# Editing a nanobody against ribosomal protein uL22

The target is the bacterial large ribosomal subunit protein uL22.

Target sequence: MAQDLNQDRSALAQGTLIRSSTRKLNLVAEQIRGMHVTRALDVLANSKRRVAKEVRKVLMSAIANAENNHNLDVDRLSVAEACVGRAFVMKRFHARGRSRSGKIWKEFSKLRLVVTEKEGA

Starting nanobody, numbered sequentially along the chain: EVQLVESGGGLVQAGGSLRLSCAASGFSIKGKPATWYRQAPGKEREWVAAIVSRRLTLYADSVKGRFTISRDNSKNTVYLQMNSLKPEDTAVYYCNVNKIEDGRIEDEYWGQGTQVTVSS

Backbone model:
């Protein structure tokens, strides 16, 4: 029986307040883009970058969404999108009379992961 | 009120078994990834096992073949069956569950932990 080849077989998850710079988060996101999800999970588990555990959590949720809500085959899932954006920057109040604002900034980033069921290379 | 409560820890001889439970209240664990972590004294917390979906479970190399993660949606509980325990497994074990709302992961829930001590 033919599959429904006219539908996008994908599932989404987002991490919206990840405490990391967009640059650091994107390094990890780039690494997994295009990977099969089980390989990506292994890469993230062995990564020395602190933010990798946050990416792993988002990826696990995308996989759960794919299986539970879209009935996709986990064995065929790959990371189709791994997009990073700036969510929020926490800044300190600048006291009157200070001539410079080079204070410590806490960056929060967002990550959008889309996994898709692929049938072939 | 949202809670995760770990239980089932204790003192066991090497080679023995324990089953940890992580009971959730105030939210459903169905369809949500869950992870067991552990932290030994003086060491960083490390992941141990994860149940990502109905068909995908993951284990750290140090526990593969000995530990089994599972869940029972009717009891809203995640389990970690630990067999062939070694002194190196001595740690506080923590349960973590990802909350998914509208395809977004905003929260994660943690329990207070349960102590596992494996004597030689």
């Amino acid at each position: 029986m033919a599959q429904d080849l006219n539908q996008d077989r994908s599932a989404l998850a987002q991490g919206t307040l990840i405490r990391s710079s967009t640059r650091k988060l994107n390094l990890v996101a780039e690494q997994i883009r295009g990977m099969h999800v089980t390989r990506a999970l292994d890469v993230l588990a062995n990564s020395k970058r602190r933010v990798a555990k946050e990416v792993r959590k988002v990826l696990m949720s995308a996989i759960a969404n794919a299986e539970n809500n879209h009935n996709l085959d986990v064995d065929r899932l790959s990371v189709a999108e791994a997009c990073v954006g700036r969510a929020f920057v926490m800044k300190r109040f600048h006291a009157r009379g200070r001539s410079r604002s080079g204070k410590i900034w806490k960056e929060f980033s967002k990550l959008r992961l889309v996994v898709t069921e692929k049938e072939g290379a | 009120e949202v809670q995760l409560v770990e239980s089932g820890g204790g003192l066991v001889q090497a080679g023995g078994s324990l089953r940890l439970s992580c009971a959730a209240s105030g939210f459903s664990i169905k369809g949500k990834p869950a992870t067991w972590y552990r932290q030994a004294p003086g060491k960083e917390r490390e992941w141990v096992a994860a149940i990502v979906s109905r068909r995908l479970t993951l284990y750290a190399d140090s526990v593969k073949g000995r530990f089994t993660i599972s869940r029972d949606n009717s009891k809203n509980t995640v389990y970690l069956q630990m067999n062939s325990l070694k002194p190196e497994d001595t740690a506080v074990y923590y349960c973590n569950v990802n909350k998914i709302e509208d395809g977004r992961i905003e929260d994660e829930y943690w329990g207070q932990g349960t102590q596992v001590t494996v004597s030689s």

All structures here are computed models, and all binding outcomes are predictions drawn from them, not measurements.

## Trial 1: R55P

What happens when proline replaces R55 in the nanobody's CDR2 loop?

Prediction: Predicted affinity decreases. R55 forms a salt bridge with target D73, whereas proline has no charge and only grazes target E67. The neighboring binder residue R54 also loses its salt bridge to E67. The starting design remains the reference, the best design so far.

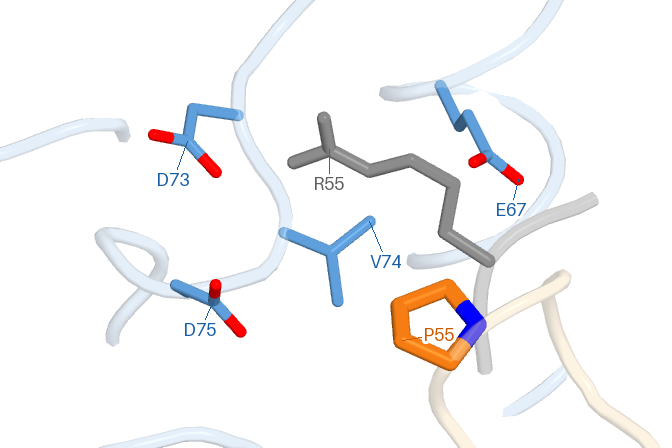
R55P near target E67 and D73, with the old side chain gray, the new one orange and target residues blue. Here and below, any dashes link polar atoms that lie close in one sampled model; the text counts only contacts that most of the models share.

## Trial 2: S53H

How does histidine fare in place of S53 in CDR2?

Prediction: Predicted affinity decreases sharply. The small serine rests against target E67 and hydrogen-bonds to it. Histidine may be too bulky here, but the model cannot place it reliably, so its contacts are unknown. The edit is dropped.

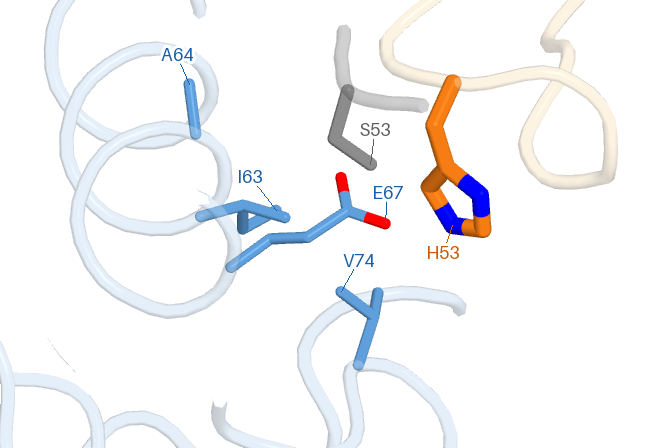
S53H with target I63, A64, E67 and V74.

## Trial 3: I100V

What does shortening I100 to valine do in CDR3?

Prediction: Predicted affinity stays about level. Isoleucine sits against target S61, while valine, one carbon smaller, scarcely reaches it. That carbon seems to matter little, and the reference keeps I100.

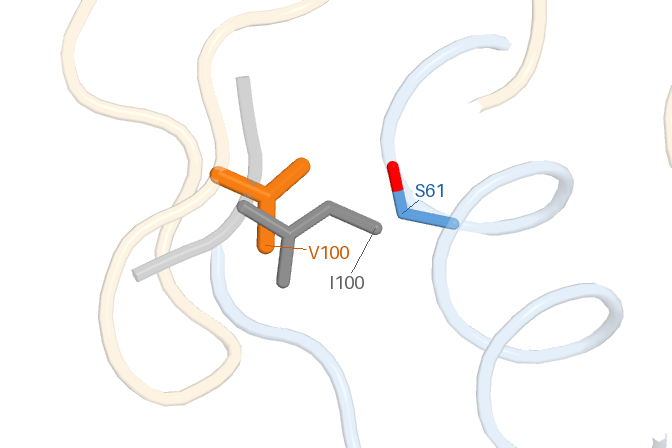
I100V beside target S61.

## Trial 4: N98L

What if the polar N98 in CDR3 becomes leucine?

Prediction: Predicted affinity increases. Asparagine hydrogen-bonds to the backbone of target K57, while leucine lies against both K57 and M60. Methionine and the hydrocarbon stem of lysine offer a greasy surface that plausibly suits leucine better.

Elsewhere, binder G103 gains a backbone hydrogen bond to target S61, while binder R104 and I105 give up contacts with target T16, Q14 and V58. N98L joins the reference.

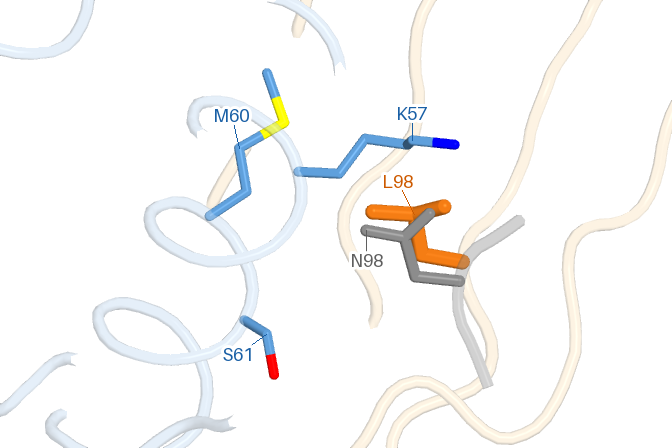
N98L with target K57, M60 and S61.

## Trial 5: G31P, L56I and R104L

How do G31P in CDR1, L56I in CDR2 and R104L in CDR3 work together?

Prediction: The combination decreases predicted affinity. P31 touches target N68 but lacks glycine's backbone hydrogen bond to it, and L104 likewise trades a hydrogen bond to target Q14 for simple packing. I56 keeps target I63 and adds V74. The lost bonds may outweigh the new packing, though no edit can be blamed individually. None is kept.

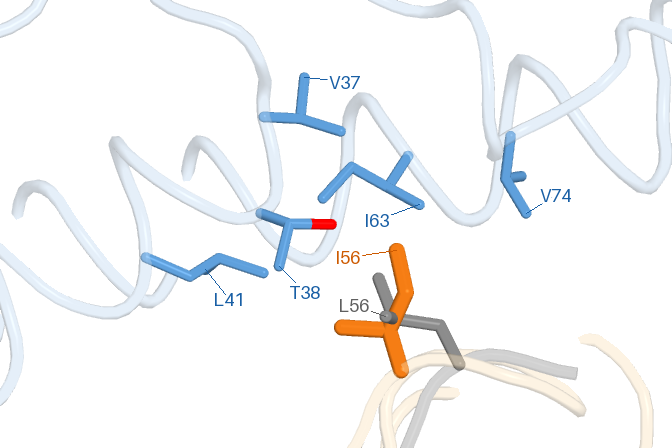
L56I among target T38, L41, I63 and V74.

## Trial 6: D102G

What follows from replacing D102 in CDR3 with glycine?

Prediction: There is little change in predicted affinity. Aspartate only brushes target L12 and N65, and glycine is similarly distant from these and N69. The side chain appears to contribute little in this pose. D102 stays.

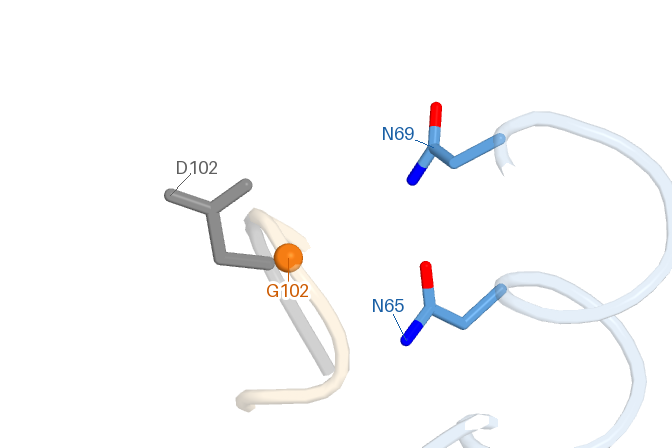
D102G near target N65 and N69.

## Trial 7: R104E

What does the charge reversal R104E do in CDR3?

Prediction: Predicted affinity is essentially unchanged. Arginine's hydrogen bond to target Q14 gives way to glancing contacts with Q14 and S61, suggesting that neither this bond nor the positive charge is essential. The reference keeps R104.

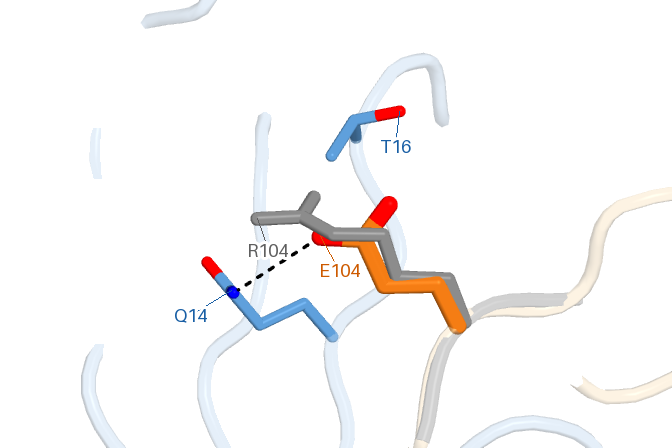
R104E beside target Q14 and T16.

## Trial 8: S53T, R55H and I100K

What comes of combining S53T and R55H in CDR2 with I100K in CDR3?

Prediction: Together they increase predicted affinity. In the reference, S53 only skims the target and R55 pairs with target D75. Now the pose shifts, and T53 and H55 both press against target E67 and hydrogen-bond to it. Threonine, with its extra methyl group, also meets target I63 and A64.

K100 loses isoleucine's contact with target S61, and the backbone bonds from binder R54 to E67 and binder G103 to S61 disappear. The new grip on E67 may explain the gain, but the edits are not tested separately. All three carry forward.

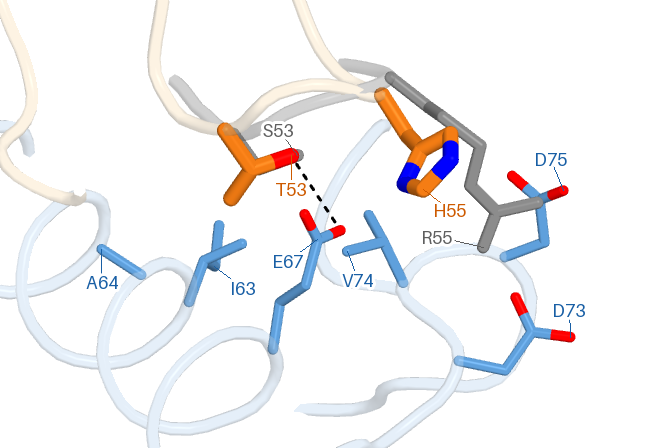
S53T and R55H with target I63, A64, E67 and D75.

## Trial 9: K100V

How does valine compare with the newly installed K100?

Prediction: With valine, predicted affinity increases. The long, charged lysine has no stable partner, whereas valine settles against target S61. Binder G103 regains its bond to S61 and binder D102 gains one to target N69, although CDR2 loses packing on target A64 and V74.

A branched hydrophobic residue probably helps seat CDR3, which fits the earlier tie between isoleucine and valine. V100 enters the reference.

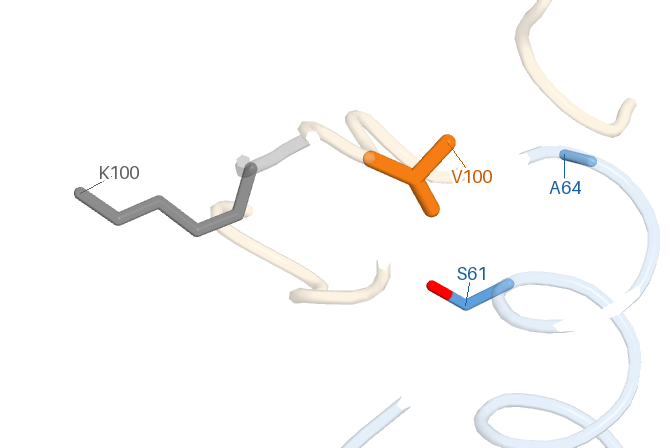
K100V near target S61 and A64.

## Trial 10: L56V

What happens when L56 in CDR2 shrinks to valine?

Prediction: This edit decreases predicted affinity. Leucine rests on target I63, while valine contacts V74 instead, and binder H55 loses its hydrogen bond to target E67. Leucine's shape may help hold the loop where that bond can form. L56 stays.

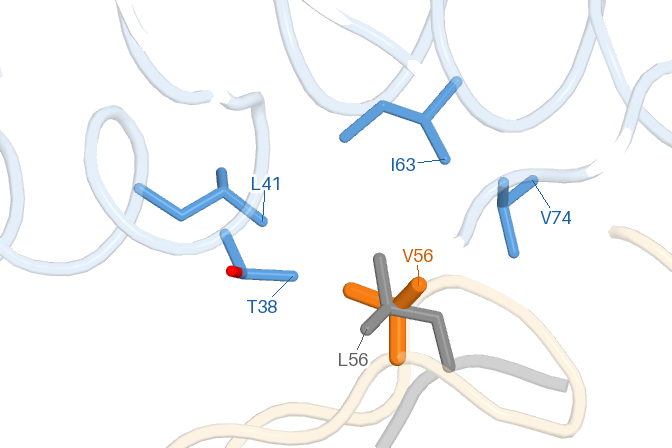
L56V among target T38, L41, I63 and V74.

## Trial 11: I105L

What does swapping I105 in CDR3 for its isomer leucine do?

Prediction: Predicted affinity holds roughly steady. Both residues lean on target K57, and leucine adds contact with target V58 and a backbone bond to Q14. However, binder D102 and G103 lose their bonds to target N69 and S61. The gains and losses may cancel, and I105 is retained.

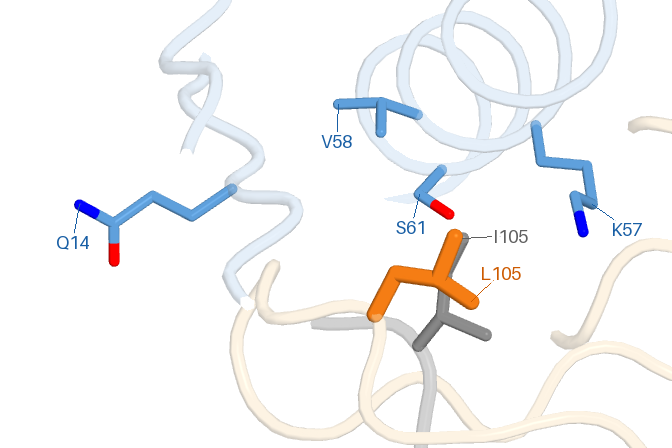
I105L with target Q14, K57, V58 and S61.

## Trial 12: A50V, V52L and R54N

How does CDR2 respond to A50V, V52L and R54N at once?

Prediction: The result is a decrease in predicted affinity. The larger hydrophobic residues add little, as V50 hardly reaches target R56 and M60, and L52 meets the same M60 and I63 as valine. N54 loses arginine's backbone bond to target E67.

Nearby, binder H55 loses its E67 bond, and binder T53 and L56 come away from I63. The loop seems to sit less well, though the responsible edit is unclear. The reference stands.

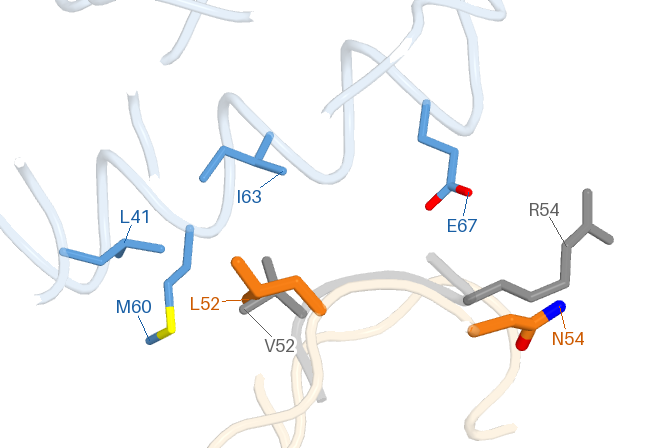
V52L and R54N with target M60, I63 and E67.

## Trial 13: G31H, T53M and R54Y

What is the effect of G31H in CDR1 alongside T53M and R54Y in CDR2?

Prediction: Predicted affinity decreases steeply. H31 adds packing and a hydrogen bond at target N68, but binder positions 53, 54 and 55 all lose their hydrogen bonds to target E67. M53 still touches E67, yet has no hydroxyl to offer it, and Y54 finds no lasting contact. Binder L98 also leaves target M60.

Losing the E67 network is a likely cause, though the edits cannot be separated. All are discarded.

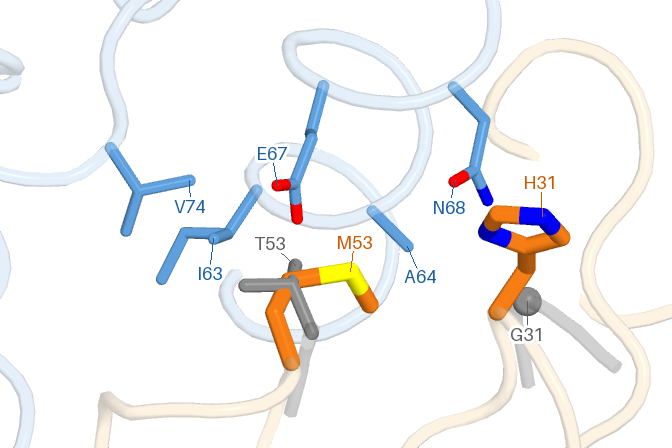
T53M and G31H with target A64, E67 and N68.

## Trial 14: L98F

What if L98 in CDR3 becomes phenylalanine?

Prediction: A large decrease in predicted affinity follows. Phenylalanine contacts target K57 and M60 just as leucine does, so these partners do not explain it. Despite some new contacts elsewhere, binder V100 and G103 lose their hold on target S61, and binder D102 loses target N69. The larger, rigid ring may displace the rest of CDR3. L98 stays.

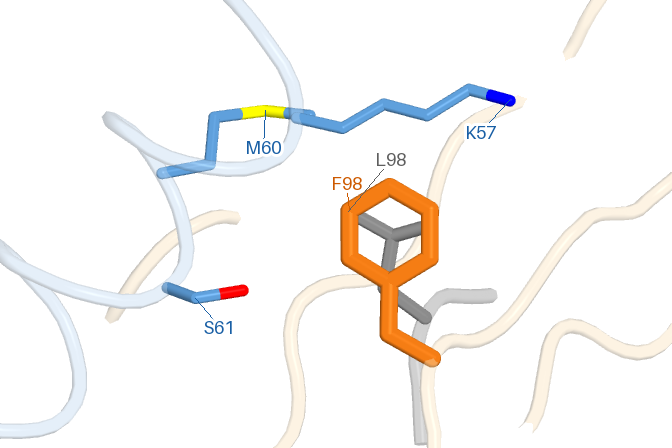
L98F with target K57, M60 and S61.

## Trial 15: R54Y, G103S and I105S

How does R54Y in CDR2 combine with G103S and I105S in CDR3?

Prediction: Predicted affinity decreases for this set. S103 keeps the backbone bond to target Q14 and adds contacts with L12, while S105 exchanges packing on target K57 for V58 and a backbone bond to Q14.

Meanwhile, binder positions 53 and 54 lose their bonds to target E67, and binder D102 loses target N69. The new contacts along the target's strand apparently do not repay the losses on its helix. No edit is isolated, and none is kept.

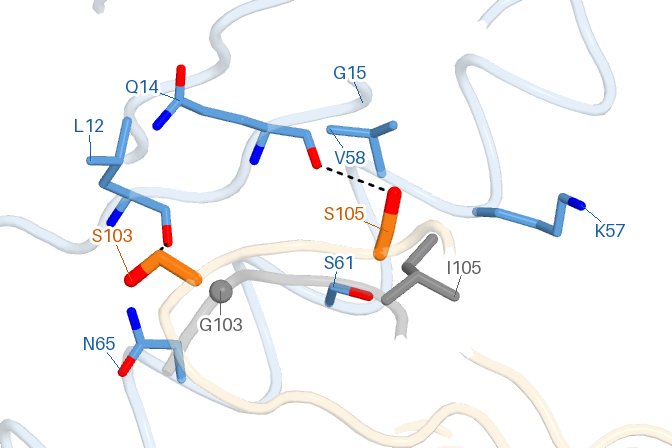
G103S and I105S with target L12, Q14, K57 and V58.

## Trial 16: G31Y, L56Y and D102S

What do G31Y in CDR1, L56Y in CDR2 and D102S in CDR3 do jointly?

Prediction: They decrease predicted affinity. Y31 adds packing on target N68, and Y56 keeps target I63 while reaching V74 and hydrogen-bonding to T38. But S102 loses aspartate's bond to target N69, and binder H55 loses its bond to target E67. Those bonds may be worth more than the added contacts. The reference is unchanged.

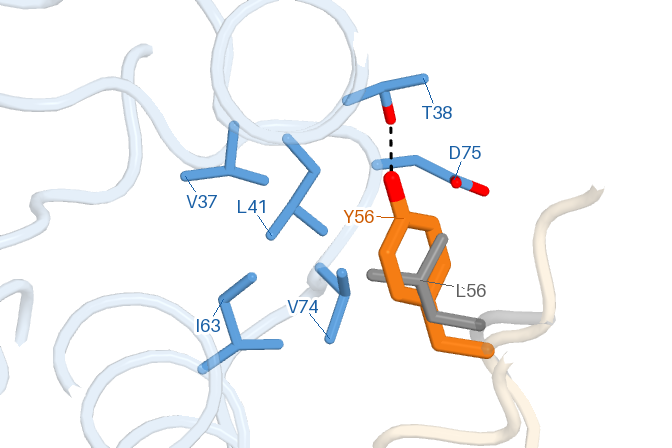
L56Y among target T38, I63 and V74.

## The design with S53T, R55H, N98L and I100V

The overall best design comes from trial 9, and its modeled interface is confident. Its four changes from the start give a large increase in predicted affinity.

Final sequence: EVQLVESGGGLVQAGGSLRLSCAASGFSIKGKPATWYRQAPGKEREWVAAIVTRHLTLYADSVKGRFTISRDNSKNTVYLQMNSLKPEDTAVYYCNVLKVEDGRIEDEYWGQGTQVTVSS

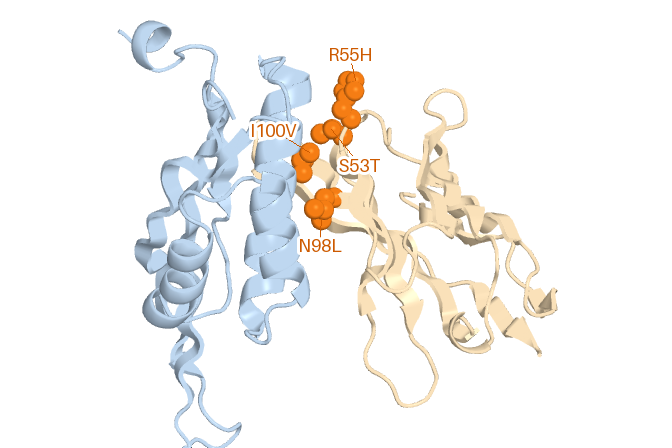
The whole final complex, with the target pale blue, the binder pale orange and side chains that differ from the start as orange spheres.

## What uL22 wants from a binder

The predictions favor moderately sized hydrophobic side chains along the target helix running through K57, M60, S61 and I63. Binder position 98 prefers leucine to asparagine or phenylalanine, position 100 prefers valine to lysine, and position 56 prefers leucine to valine. Binder P33, V52 and I105 extend this surface, and binder E108 forms a salt bridge with K57. In the framework, W47 covers target A45 and R56, and L58 covers target L41.

They also favor hydrogen bonds to target E67, supplied by binder T53, H55 and the backbone of R54. Binder G31, D102 and G103 add bonds to target N68, N69 and Q14, respectively. Binder position 104 tolerates a charge reversal, and 105 accepts leucine.

The models argue against an aromatic ring at binder position 98, bulky residues at 53 and proline at 55. Extra packing is best avoided when it costs the hydrogen bonds from binder T53 or H55 to target E67, since every variant that loses either has lower predicted affinity.